# Shaping a minibinder against a plasmid partition protein

The binder covers a surface of an Enterobacteriaceae plasmid partition protein made of an exposed strand and nearby helices and loops.

Target sequence: MLKVSCDDGSTNVKLAWLEDGEVRTSLSGNSFKEGWNPGLFNAGKVYNYVVDGKKYTYDLGSTAVIGTTHVSYQYSTTNLLAIHHALLTSGLQPQDVELTVTLPVTEFFDNDNQPNEERIERKKANVLREISLNKGETFKIKKVNVMPESLPAAFESLKKDKVNKLERSLIIDLGGTTLDCGLILGAFEGISEIRGYSEIGTSRITHTVMNALTKASTPCNYFIADELIKNRHDNEYLQTLINDVTEIKNITHVIDSEVKSLAESIRQEISTFSGMNRIYLTGGGAELIYPHIKQYFPNLKVNKVDEPQFALVKAMVHA

Starting binder: GHVLILKVTEADFERAREKAEKRLAESGVTGEEGELAFIFFLENFVYQEASKSERRERRRRRR

Backbone model:
Amino acid sequence: MLKVSCDDGSTNVKLAWLEDGEVRTSLSGNSFKEGWNPGLFNAGKVYNYVVDGKKYTYDLGSTAVIGTTHVSYQYSTTNLLAIHHALLTSGLQPQDVELTVTLPVTEFFDNDNQPNEERIERKKANVLREISLNKGETFKIKKVNVMPESLPAAFESLKKDKVNKLERSLIIDLGGTTLDCGLILGAFEGISEIRGYSEIGTSRITHTVMNALTKASTPCNYFIADELIKNRHDNEYLQTLINDVTEIKNITHVIDSEVKSLAESIRQEISTFSGMNRIYLTGGGAELIYPHIKQYFPNLKVNKVDEPQFALVKAMVHA
Amino acid sequence: GHVLILKVTEADFERAREKAEKRLAESGVTGEEGELAFIFFLENFVYQEASKSERRERRRRRR
Repeated sequence: MLKVSCDDGSTNVKLAWLEDGEVRTSLSGNSFKEGWNPGLFNAGKVYNYVVDGKKYTYDLGSTAVIGTTHVSYQYSTTNLLAIHHALLTSGLQPQDVELTVTLPVTEFFDNDNQPNEERIERKKANVLREISLNKGETFKIKKVNVMPESLPAAFESLKKDKVNKLERSLIIDLGGTTLDCGLILGAFEGISEIRGYSEIGTSRITHTVMNALTKASTPCNYFIADELIKNRHDNEYLQTLINDVTEIKNITHVIDSEVKSLAESIRQEISTFSGMNRIYLTGGGAELIYPHIKQYFPNLKVNKVDEPQFALVKAMVHA
Repeated sequence: GHVLILKVTEADFERAREKAEKRLAESGVTGEEGELAFIFFLENFVYQEASKSERRERRRRRR
């Protein structure tokens, strides 16, 4: 039975598995709405699902996409949809699989910092729920393992930079809904502190941008807004997607203001760390906040981690 | 929102490292993939070991 690792994030699902001793990976977006789409009007394949008698579809362009940037997403029908959609679009053929998925550290651990067995079992039960396609076969998930999200992405960067065993690095992982930090000696020769924040994430920016897009008569969803933020410096892209082009300057100003506000919030939270001479930024939000963090800490070596999206799932494939 | 803060002592880290080394040996993974897997195991065991130490310390302060 094939073992598949799944970093089932709120905006993207990352998969990894072994084929003949080689690690393979795939990436799938998280954009689902209620109801089905007709097959006649799509340029590509239509993915129409049924869960508990209700109909859902994958749809990148819909304004009715179900929100995913909240804590309960981990136990939701949309999480189940996203995982199966990622499997179906991975290039693997439908088969029985053993799946390893994640929970944010603030969900995986209880208030005594012990594994929260109730939440872990809720996550497993959600992933094991029945799902079908209108047409075609689904994967059959036979076993589910749950692991906490972690900071292995920084390890490759620490090695590449040949970080000395006595140097201390602050690792900052900024995701859509969470911020994770760790104070690391060398290339993980020590760990002195780990922090998780369940309400610090790029979704603050995304929500404000969606409001601004609505004022610009531009239909949007989370995925569209997130992609627009990533492409904010590409004027042709902005003119293509924003219906009221006179709002483009206002929209880019809103983005810059929200990025600055988020970076300042992060600065305040990390101000109590000391003794480090390096900062490593990872996660989907790293590019957004990098200029601000570098400005706030001019005496530190501030770096962005290269291609961090698959490091976690590659580590998990051997768990 | 929830905030999690975990302080890790040197003793906690060393216990976690020993468990992660054992887990890596059981996995049979080597090379660069083994190094990455080890870091993943290490962080997970750091959570476990540091949490146990915090509970023991709270009990001592209550005595």

Nothing is measured in a lab: all structures and effects come from a model's predictions. Each mutant is made from, and compared with, the working design, the best one so far.

## L to I at position 4, L to K at position 42

L4, in the binder's strand, touches target N113 and pairs backbones with G196, while L42, in its second helix, grazes target F188. What do isoleucine and lysine do here?

The mutant is predicted to bind far worse, and the model cannot place it reliably. Branching near the backbone or a charge beside a nonpolar patch could be responsible.

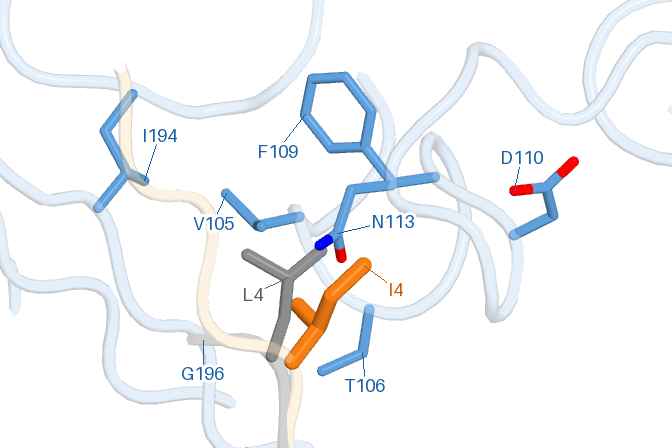
L (gray) to I (orange) at position 4, with target residues including V105, F109 and N113 in blue. Dashes in these pictures mark polar contacts in a single prediction; the text goes by what most predictions agree on, which may be fewer bonds.

## V to Y at position 8

Binder V8 rests against target I191 and S192, pairing backbones with the latter. How does tyrosine fare?

It is expected to reduce affinity greatly. Y8 keeps those contacts and reaches target E193 and I194, but binder K7 loses its salt bridge to E193. The ring may crowd the paired strands.

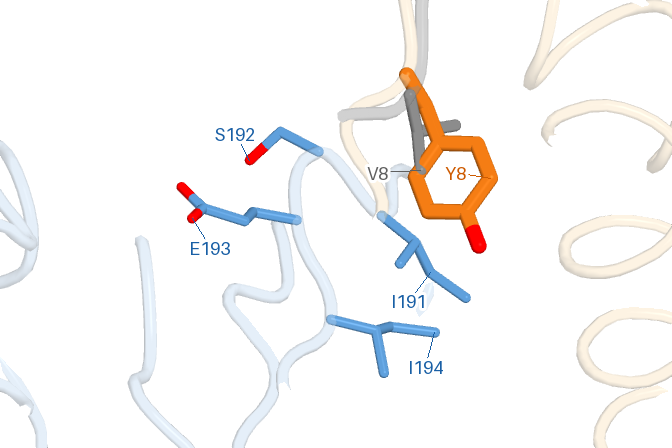
V to Y at position 8, with target I191 through I194.

## V to M at position 29, F to S at position 40

Binder V29, in a loop, has no lasting target contact, while F40, in the second helix, nestles among target M147, A315, M316 and A319. What follows when both change?

Binding is less likely, by the model. M29 stays unengaged, while S40 hydrogen-bonds to the backbone of target A315 and touches A319. That bond probably cannot repay the lost nonpolar contact, though neither replacement is tested alone.

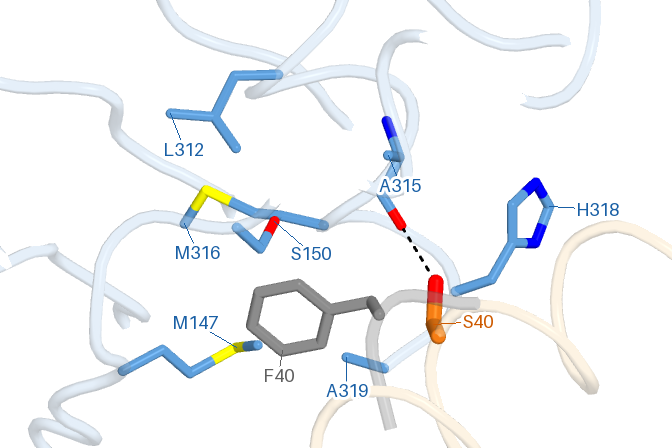
F to S at position 40, with target M147, A315, M316 and A319.

## K to R at position 7

K7, in the binder's strand, forms a salt bridge with target E193. What does a different positive side chain bring?

Arginine is expected to enhance affinity and joins the working design. R7 lies against E193 without the salt bridge. Elsewhere, binder I5 and R23 gain hydrogen bonds to target N113 and H318 respectively, while some packing disappears. The benefit may come from the interface resettling.

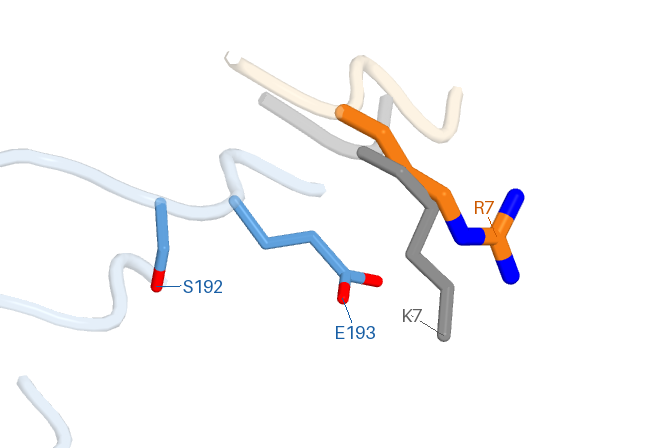
K to R at position 7, with target S192 and E193.

## L to M at position 4, E to F at position 33

Binder L4 now sits against target V105 and F109, and E33, in the second helix, brushes target V23 and H318. How do methionine and phenylalanine compare?

Predicted binding is much worse. F33 meets target H318, while M4 trades V105 and F109 for N113. Hydrogen bonds from binder I5 and R23 also vanish. These losses may explain the drop, but either replacement could cause it.

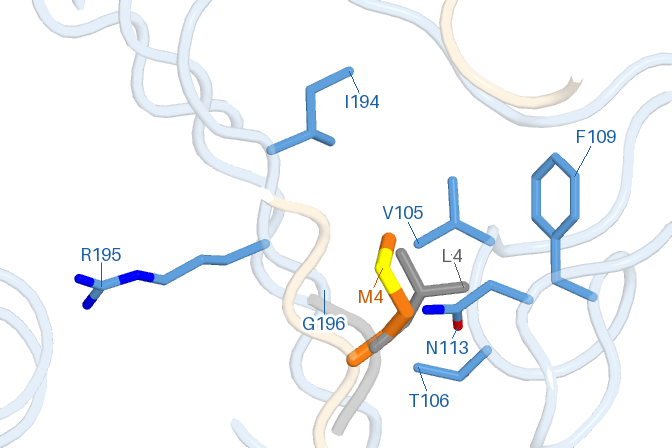
L to M at position 4, with target V105, F109 and N113.

## I to L at position 39, F to V at position 40

Binder I39 contacts target P152, F155 and F188, and F40 contacts target M147, L312, A315, M316 and A319. What happens with other nonpolar residues?

The pair is expected to reduce affinity sharply. L39 keeps the same partners, but V40 retains only M147. As with serine, an underfilled pocket is the likely problem, although position 39 may contribute.

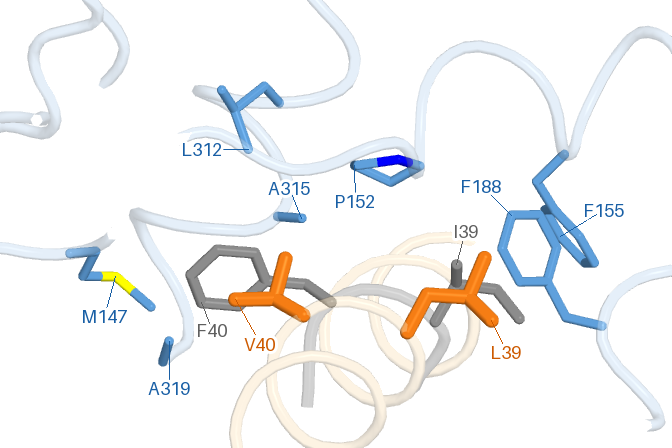
F to V at position 40 and I to L at position 39, with target M147, P152, F155 and A315.

## L to V at position 4, Y to M at position 47

Binder L4 and Y47 share target V105 and F109. From the second helix, Y47 also touches target P148 and I194 and hydrogen-bonds to the E149 backbone. What does replacing both do?

This mutant is predicted to bind better and becomes the working design. V4 adds target T106, and M47 loses the hydrogen bond but keeps the packing and adds target S150. Flexible methionine may fit this largely nonpolar hollow better than a rigid ring, though this mutant alone cannot assign credit.

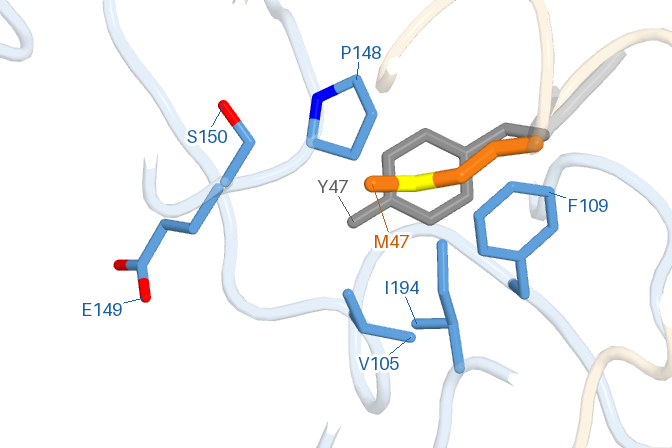
Y to M at position 47, with target V105, F109, P148, S150 and I194.

## V to M at position 3, I to V at position 39

Binder V3 leans on target Y197, and I39 on target P152, F155 and F188. What if the first grows and the second shrinks?

Expected affinity is about the same, so neither is kept. Both retain their partners, suggesting some tolerance for size.

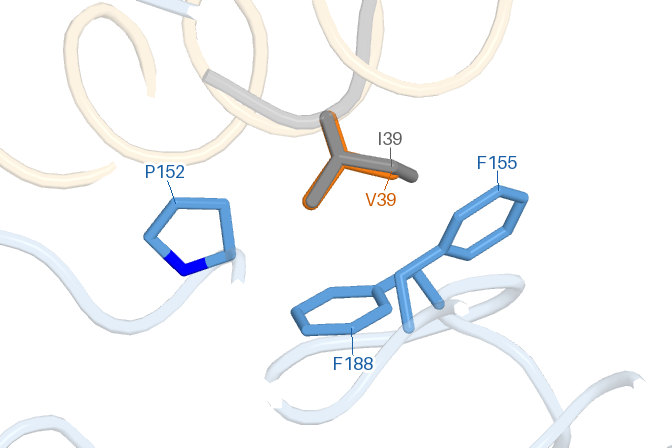
I to V at position 39, with target P152, F155 and F188.

## F to W at position 13

F13, in the binder's first helix, covers target E189, G190 and I191. How does a larger ring do?

It is predicted to bind about equally, and F13 stays. W13 covers the same residues, so its extra area apparently adds little.

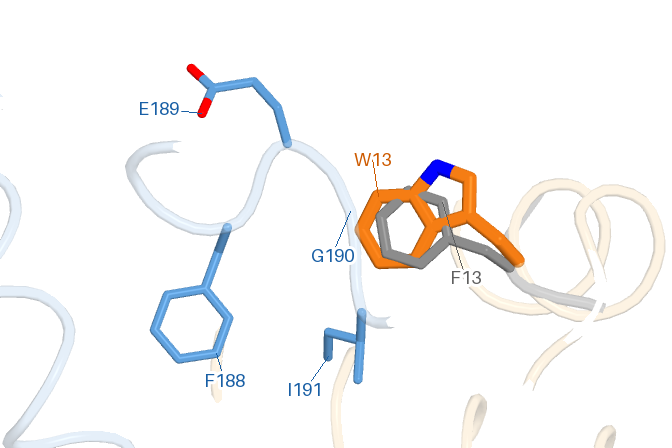
F to W at position 13, with target F188 through I191.

## V to L at position 4, F to W at position 41

Binder V4 touches target V105, T106 and F109, while F41, in the second helix, touches target H318 and A319. What comes of enlarging both?

The model finds binding about as likely, and the working design stands. L4 exchanges T106 for target N113, and W41 keeps only H318. Binder R23 loses its hydrogen bonds to the target, hinting that they are dispensable.

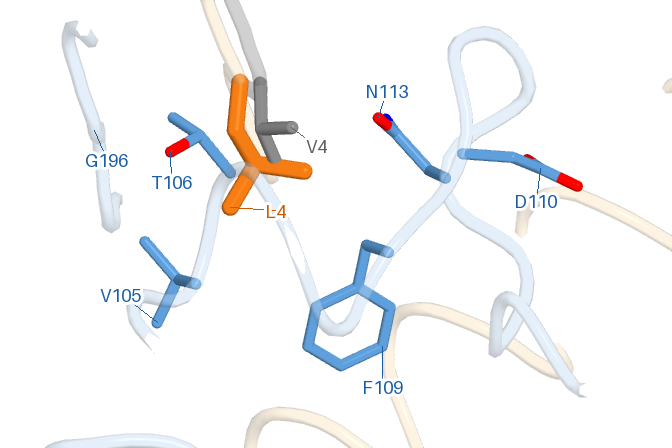
V to L at position 4, with target V105, T106, F109 and N113.

## R to Y at position 55

Binder R55, late in the second helix, lies against target Q114. What is the effect of tyrosine?

Predicted affinity holds steady, and R55 remains. Y55 also meets Q114, so this contact seems not to need a charge.

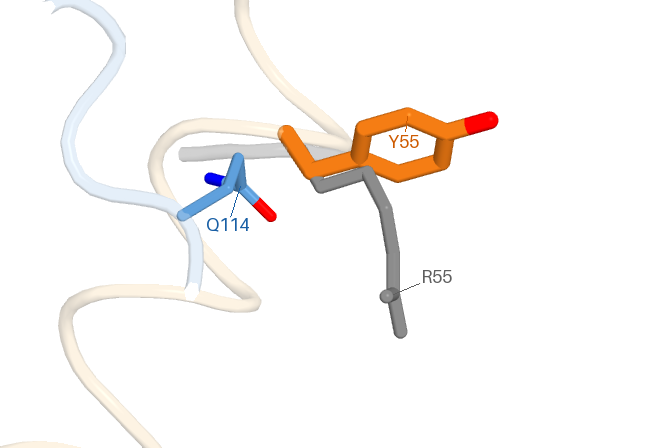
R to Y at position 55, with target Q114.

## R to G at position 23, E to L at position 43

R23, in the binder's first helix, hydrogen-bonds to the backbones of target H318 and A319. E43, in the second, touches target S150, L151 and F188 and bonds to the L151 backbone. How do glycine and leucine perform?

The mutant is expected to bind similarly and is not adopted. G23 loses steady contact, while L43 gives up the hydrogen bond, keeps the packing and adds target P152. Nonpolar contact may offset the missing bonds.

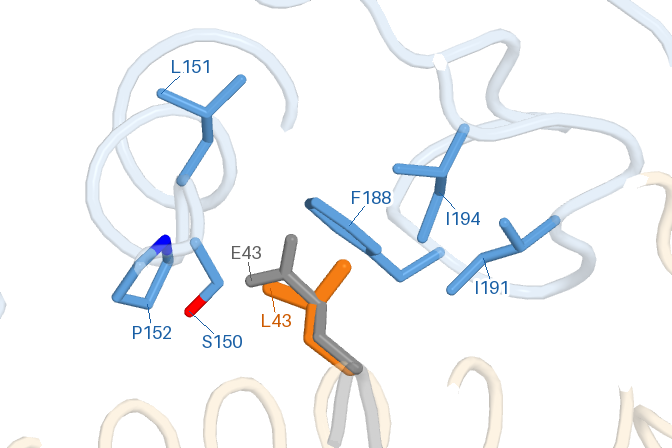
E to L at position 43, with target S150, L151, P152 and F188.

## E to D at position 33, S to N at position 51

In the binder's second helix, E33 touches target V23, and S51 hydrogen-bonds with target N113 and Q114. Where do these polar replacements lead?

They are expected to reduce affinity. D33 shifts to target H318, and N51 still bonds to Q114 but no longer to N113. Serine may fit this target loop more neatly, but the two effects cannot be separated.

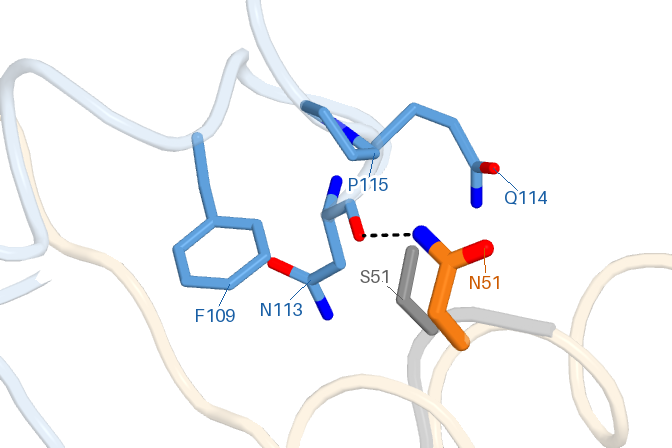
S to N at position 51, with target N113, Q114 and P115.

## V to L at position 4

Binder V4 contacts target V105, T106 and F109 and pairs backbones with G196. What does leucine do alone?

Predicted binding is essentially unchanged, so V4 stays. L4 again swaps T106 for target N113 and keeps the pairing. This tie suggests that M47 supplies the gain seen when it arrives with V4.

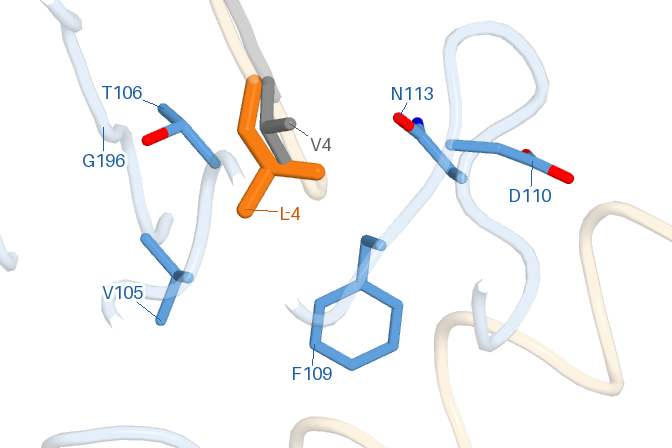
V to L at position 4, with target V105, T106, F109 and G196.

## What the target wants

The best design carries L to V at position 4, K to R at position 7 and Y to M at position 47. It is predicted to bind far better than the start, with a confidently modelled interface.

Final binder: GHVVILRVTEADFERAREKAEKRLAESGVTGEEGELAFIFFLENFVMQEASKSERRERRRRRR

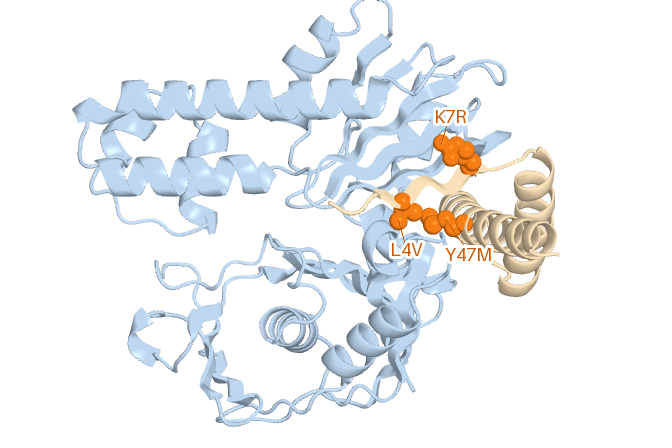
The final complex, with the target pale blue, the binder pale orange and the changed side chains as orange spheres.

The predictions favor a binder strand that pairs through positions 4, 6 and 8 with target G196, I194 and S192. Valine or leucine suits position 4, arginine beats lysine at 7, and compact valine far outdoes tyrosine at 8.

In the second helix, they favor methionine at 47 against target V105, F109 and I194, and probably phenylalanine at 40 in the pocket around target M147 and A315. Serine at 51 may suit the neighboring target loop. Binder positions 3, 13, 23, 39, 41, 43 and 55 tolerate at least one alternative, without gain.

Besides bulk at 8, the predictions discourage small residues at 40, isoleucine or methionine at 4, lysine at 42, phenylalanine or aspartate at 33, and asparagine at 51, though each of these is seen only alongside another replacement.